Student: The target is a bacterial MIP18 family-like domain-containing protein.

Target sequence: MSDNTNPLPQDDPGDLEAAVIDVLRSCYDPEIPVNIYDLGLIYEVRIDAGDQAYIRMTLTSPMCPVAESLPVEIETKIRDIAGISDVTVEVVWDPPWTPEMMSEDARLELNMF

Starting minibinder: SKLSIIMFMPGLNRITIRMREKEKDGKVTYEVLEARYYDKNGKLLAYVKATATPIPDPDHPDRPDLLFEMELLPLQ

Folding the sequences together gives this model.
Amino acid sequence: MSDNTNPLPQDDPGDLEAAVIDVLRSCYDPEIPVNIYDLGLIYEVRIDAGDQAYIRMTLTSPMCPVAESLPVEIETKIRDIAGISDVTVEVVWDPPWTPEMMSEDARLELNMF
Amino acid sequence: SKLSIIMFMPGLNRITIRMREKEKDGKVTYEVLEARYYDKNGKLLAYVKATATPIPDPDHPDRPDLLFEMELLPLQ
């Protein structure tokens, strides 16, 4: 191991995955008061062996003006993670988001049976 | 070099894939080290037999696309 400031290996992408997911849990949909991870907006998280993150995600509505700021917020927060040298956030519309994407617990919390 | 991928399914079940980039005969290939299928709470649902084939992506030439062929294997 390179040093002992990290209980997990520094070149192990799994450590960076957890940090990325924590960031995603801190970001919220402008229309639904649930973080974007629990909403099921995140389709893929990829950490290349150096330190490059790729996020593929969708949005609940492409017509909301604040929806354009959310990918920038995510990119900014992920770029601030120690060990991440670059981040790409790709917004996709296929498959379209539906409430089924979120967990049953989240649907119950929002009263969306 | 190693790569880690999480692919999310509806309801937040997920497949995690860990792999290593290798070179053979001048070609880059990917060896899947581990692939597993989890529910939203992190409970292991299945092992996954997976292979990854790189596909050129001219829109992202520094990040190849990956074609995964996957089969869920029941737990013992």

All the structures and outcomes we discuss are computed predictions, plausible but not confirmed by measurement.

The first trial is I6W. What happens?

Tutor: Ile6, in the binder's first strand, rests against target Glu17 and forms a backbone hydrogen bond with target Val45. With tryptophan, predicted affinity falls sharply, and the binder has no reliable placement. The large ring probably cannot fit beside the paired strands.

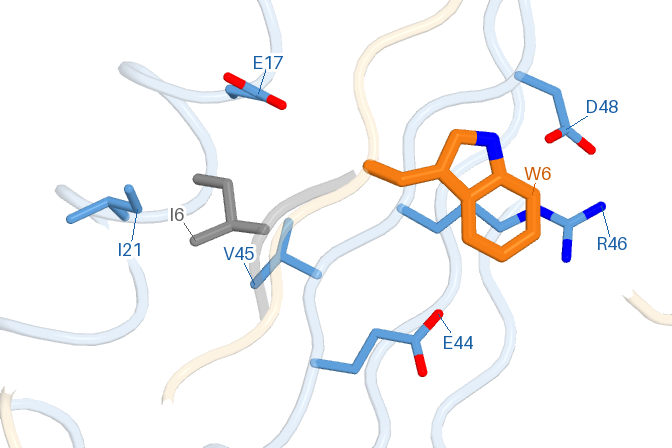
I6W overlaid on the earlier pose, with the old side chain gray, the new one orange and target residues, including Glu17 and Val45, blue. Here and below, any dashes link polar atoms that lie close in one sampled model; the text follows the consensus of the predictions, so the two can differ.

Student: What about R14Y together with K40E?

Tutor: Binder Arg14, in the second strand, has no lasting target contact, while loop residue Lys40 forms a salt bridge with target Asp105. The modelled interface improves, making this the running best. Tyr14 also lacks a stable contact. Glu40 lies against target Glu104 and hydrogen-bonds to its backbone, despite their like charges. That bond may help, but neither mutation can be credited separately.

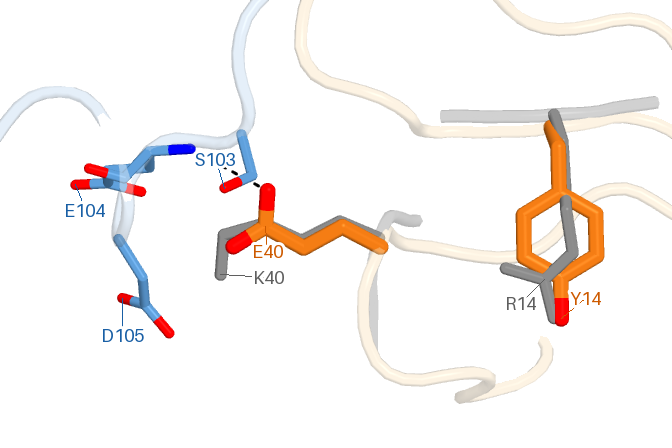
R14Y and K40E, with target Ser103, Glu104 and Asp105.

Student: With both carried forward, what does G11Y do?

Tutor: Gly11 sits in a binder loop, hydrogen-bonded backbone to backbone with target Glu100 and Met101. The result is a large predicted loss, with no dependable pose. The loop may need glycine's small size or unusual backbone angles to approach so closely.

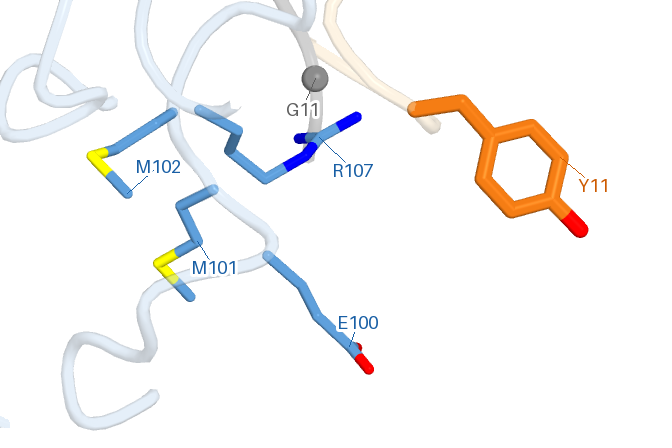
G11Y overlaid on the earlier pose, near target Glu100 and Met101.

Student: And G11K at the same position?

Tutor: This puts a flexible, charged side chain on the residue making those backbone bonds. It is far inferior by the score, and the binder's placement becomes uncertain. Since both lysine and tyrosine fare poorly, the trouble is probably the loss of glycine itself.

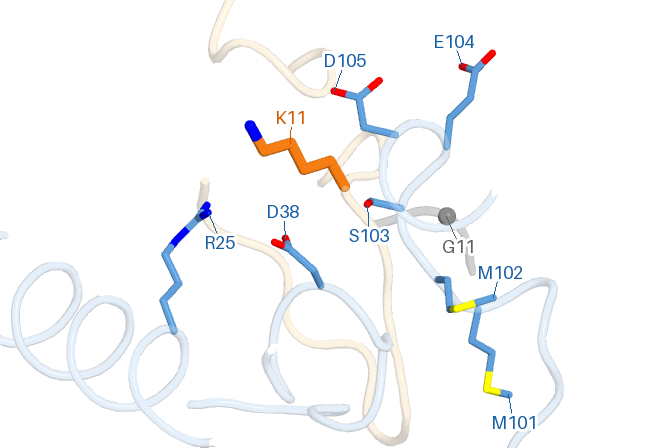
G11K overlaid on the earlier pose, with target Asp38, Met101 and Glu104.

Student: How does P54Y fare?

Tutor: Binder Pro54, in the fourth strand, makes no consistent contact with the target. The modelled interface deteriorates greatly. The tyrosine makes none either, but the pose shifts. Direct contacts don't explain the loss; perhaps the proline helps set the binder's shape.

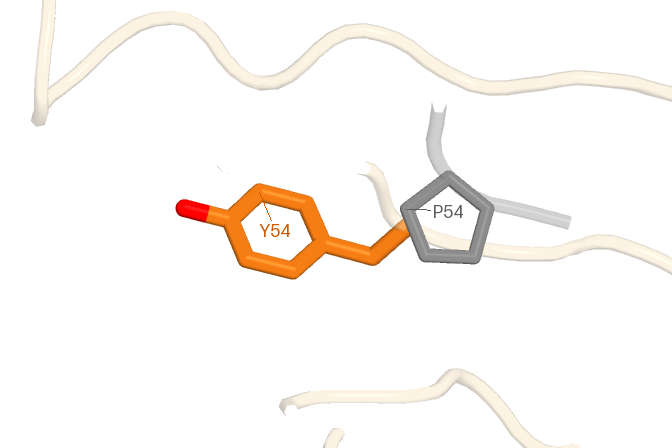
P54Y, with the old binder overlaid on the new pose and no target residue close enough to show.

Student: What comes of S4W?

Tutor: Ser4, in the binder's first strand, hydrogen-bonds to target Glu17 and pairs with the backbone of target Ile47. Predicted affinity falls steeply, and no convincing complex emerges. Tryptophan removes the small hydroxyl group and likely crowds the strand pairing.

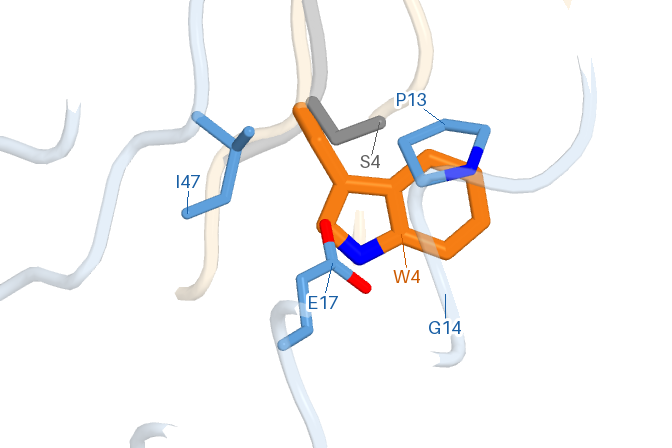
S4W overlaid on the earlier pose, with target Pro13, Glu17 and Ile47.

Student: And S4Y?

Tutor: It replaces the same serine, bonded to target Glu17 and Ile47, with another hydroxyl-bearing residue. This too is a large predicted loss, leaving the pose unresolved. Tyrosine holds its hydroxyl much farther from the backbone, so both mutations suggest that this site has little room.

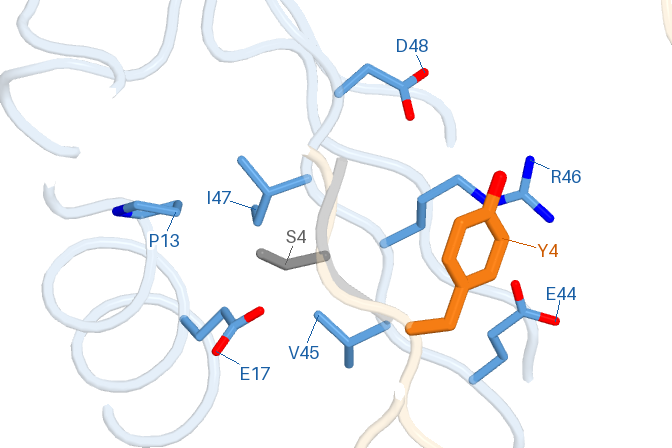
S4Y overlaid on the earlier pose, with target Glu17, Arg46 and Ile47.

Student: What happens with I6H?

Tutor: Binder Ile6 leans on target Glu17 and pairs with target Val45. With histidine, the modelled interface deteriorates severely and no trustworthy pose remains. Taken with I6W, this suggests that a branched aliphatic side chain fits here better than a flat ring, large or small.

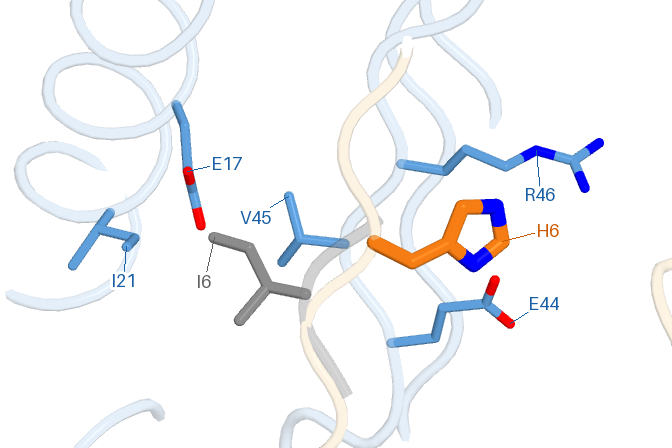
I6H, with target Glu17, Ile21 and Val45.

Student: How about D59K?

Tutor: Asp59 lies in a binder loop without a regular partner on the target. Predicted affinity rises, and the mutation joins the running best. Lys59 forms a salt bridge with target Glu90. Reversing the charge plausibly lets this loop engage an acidic spot that aspartate could not use.

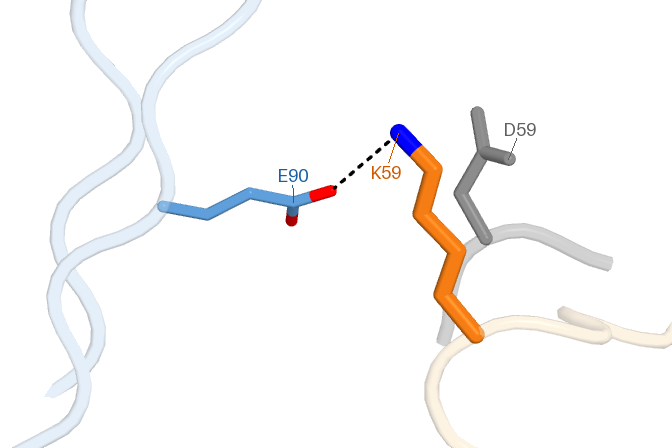
D59K and target Glu90, with the old binder overlaid on the new pose.

Student: What does F8R do to that design?

Tutor: Phe8, in the binder's first strand, nestles against target Tyr37, Ile42 and Tyr43, and bonds to the backbone of Tyr43. The variant is far inferior by the score and cannot be placed reliably. A charged side chain is probably a poor match for this largely hydrophobic patch.

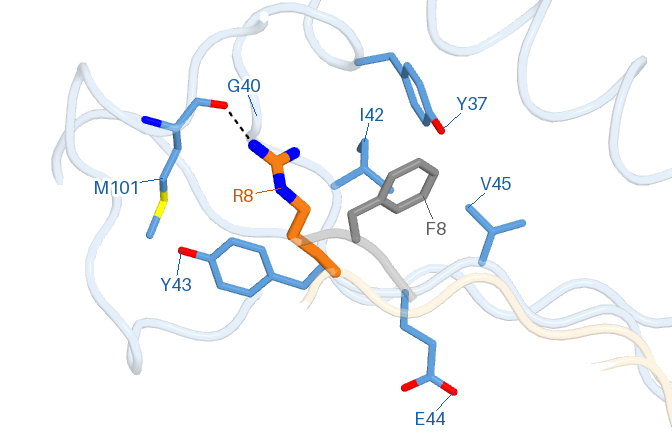
F8R, with target Tyr37, Ile42 and Tyr43.

Student: And L3Y combined with F8G?

Tutor: Binder Leu3, also in the first strand, touches target Asp48, while Phe8 covers the patch just described. Predicted affinity falls a long way, with no settled pose. Glycine would leave the patch bare and loosen the strand, though Tyr3 may share the blame.

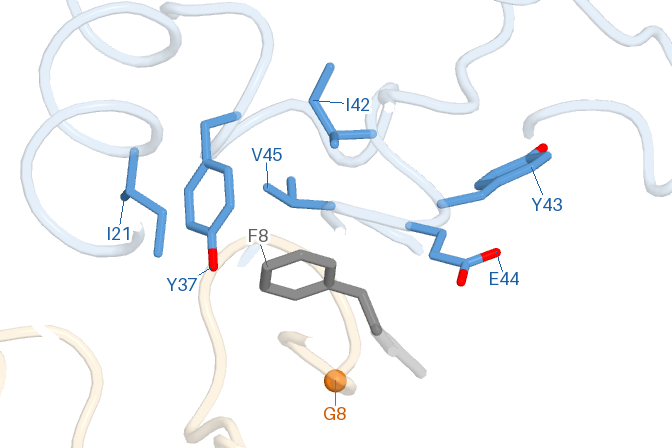
F8G, with target Tyr37, Ile42 and Tyr43.

Student: What about F8L with L66S?

Tutor: Binder Phe8 meets target Tyr37, Ile42 and Tyr43, and Leu66, in the binder's fifth strand, only grazes target Arg46. The pair brings a large predicted loss and no credible docking. Leucine is hydrophobic but may not fill the space of the ring. Ser66 could also weaken its own strand, so the cause is ambiguous.

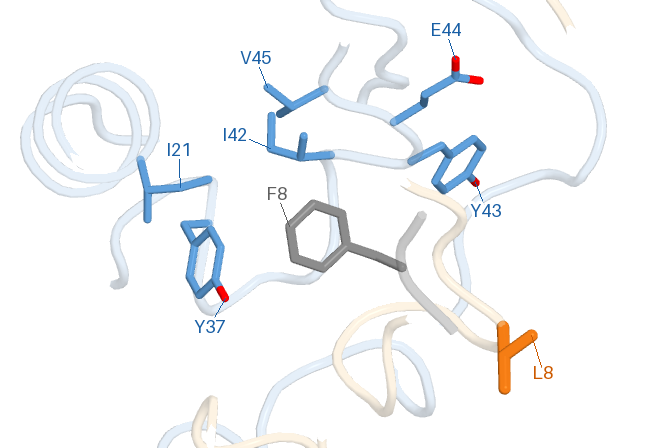
F8L overlaid on the earlier pose, with target Tyr37, Ile42 and Tyr43.

Student: How does H60Q turn out?

Tutor: His60, in a binder loop, just brushes target Glu90. Predicted affinity is essentially unchanged, so the running best keeps histidine. Gln60 has no persistent contact, and binder Arg63 no longer holds its charge close to target Arg46. These changes may be minor, or may offset each other.

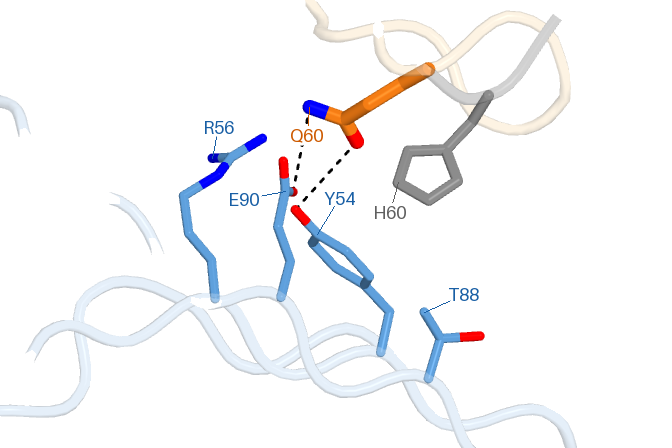
H60Q, with target Tyr54, Arg56, Thr88 and Glu90.

Student: And S1F?

Tutor: Ser1 opens the binder's first strand and sits against target Ala49. The modelled interface deteriorates drastically, and the binding position is left in doubt. A bulky ring might disturb the end of the strand pairing, but serine's modest contact hardly explains so large an effect.

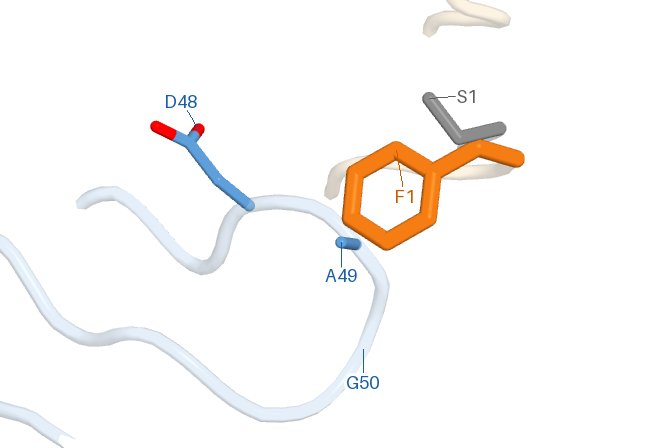
S1F overlaid on the earlier pose, with target Asp48, Ala49 and Gly50.

Student: What does L66F give?

Tutor: Binder Leu66 makes only glancing contact with target Arg46. The mutation gives a predicted gain and enters the running best. Phe66 now rests against Arg46, probably because a broad aromatic face suits arginine's long chain and flat charged group. Neighbouring binder Asp65 also gains a salt bridge with target Arg56, although it comes near the like charge of target Glu44.

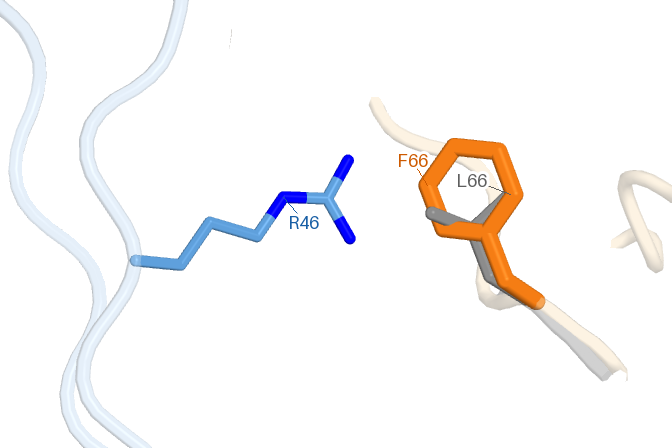
L66F, with target Arg46.

Student: From there, what about R63W?

Tutor: Arg63, in a binder loop, lies against target Arg46 and Tyr54, bringing two positive charges close together. With tryptophan, predicted affinity falls. Trp63 keeps both partners and adds target Gln52, but binder Ser1 loses its contact with target Ala49. The ring may nudge the binder out of position, outweighing any relief from repulsion.

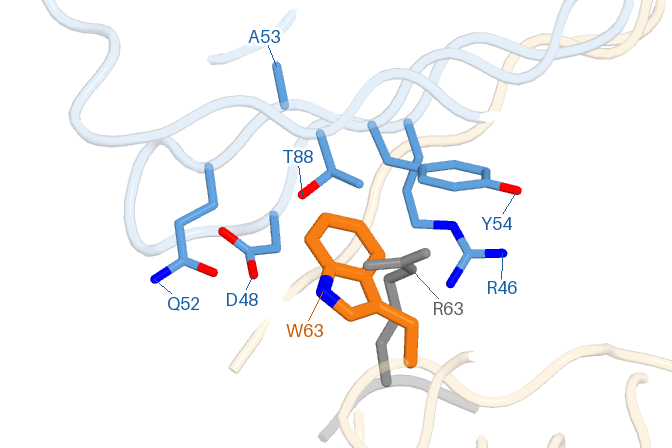
R63W, with target Arg46, Gln52 and Tyr54.

Student: How do L3F and E40H fare together?

Tutor: Binder Leu3 contacts target Asp48. Binder Glu40 touches target Ser103 and bonds to the backbone of Glu104, close to the negative charges of Glu104 and Asp105. The variant is far inferior by the score. Phe3 still meets Asp48 and His40 still meets Ser103, but the hydrogen bond is gone. Binder Ser1 also leaves target Ala49, and binder Asp65 loses its bridge to target Arg56. These losses probably add up, though neither mutation can be singled out.

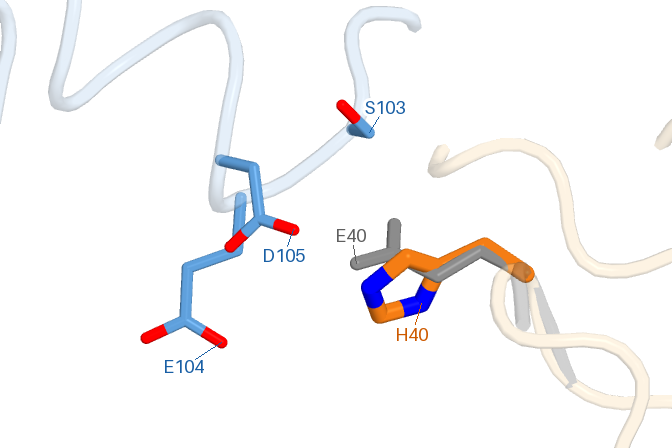
E40H, with target Ser103, Glu104 and Asp105.

Student: And R63Q with F66D?

Tutor: Binder Arg63 and Phe66 both lie against target Arg46, and Arg63 also reaches target Tyr54. There is a large predicted loss, with no well-defined complex. Aspartate might seem a natural partner for arginine, but the result suggests that covering Arg46 matters more than complementing its charge. Either mutation could be responsible.

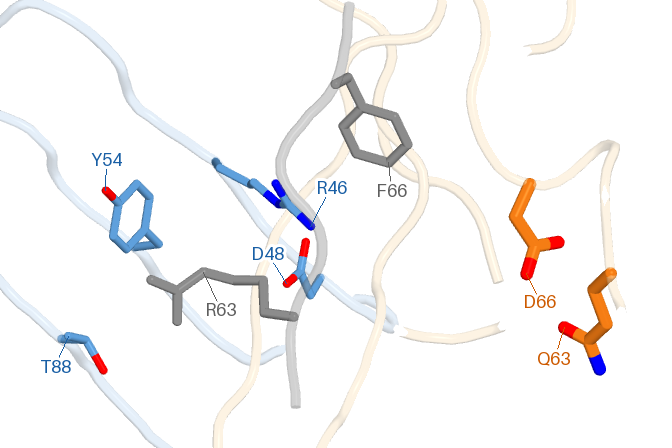
R63Q and F66D overlaid on the earlier pose, with target Arg46 and Tyr54.

Student: Which design is best overall?

Tutor: The one carrying R14Y, K40E, D59K and L66F. It is far superior to the start by the score, and its interface is predicted with confidence.

Its sequence: SKLSIIMFMPGLNYITIRMREKEKDGKVTYEVLEARYYDENGKLLAYVKATATPIPDPKHPDRPDFLFEMELLPLQ

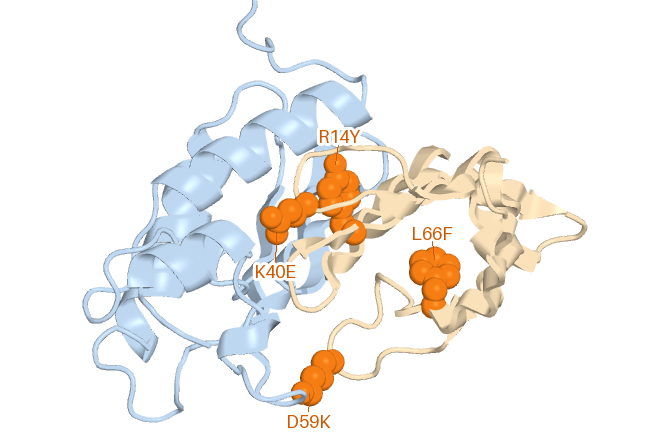
The final complex, with the target pale blue, the binder pale orange and side chains that differ from the start as orange spheres.

Student: What does this target want from a binder?

Tutor: The predictions favor a first strand whose backbone pairs with target Tyr43, Val45, Ile47 and Ala49. Along that binder strand, they prefer small, polar Ser4 and branched Ile6 beside target Glu17, and aromatic Phe8 on target Tyr37, Ile42 and Tyr43. In the following loop they favor Gly11, bonded to the backbone of target Glu100 and Met101, with binder Pro10 and Leu12 adding contacts on either side.

Around target Arg46, they favor the broad side chains of binder Phe66 and Arg63, with Asp65 bridging to target Arg56. Binder Glu40 reaches the backbone of target Glu104, though its benefit is not separated from that of Tyr14. Lysine is preferred to aspartate at binder position 59, but its salt bridge does not persist in the final model, where binder His60 contacts target Glu90.

The predictions disfavor rings at binder positions 1, 4 and 6, large side chains at 11, tryptophan at 63 and giving up Phe8. They also disfavor tyrosine in place of binder Pro54, so even a position without a stable target contact can matter.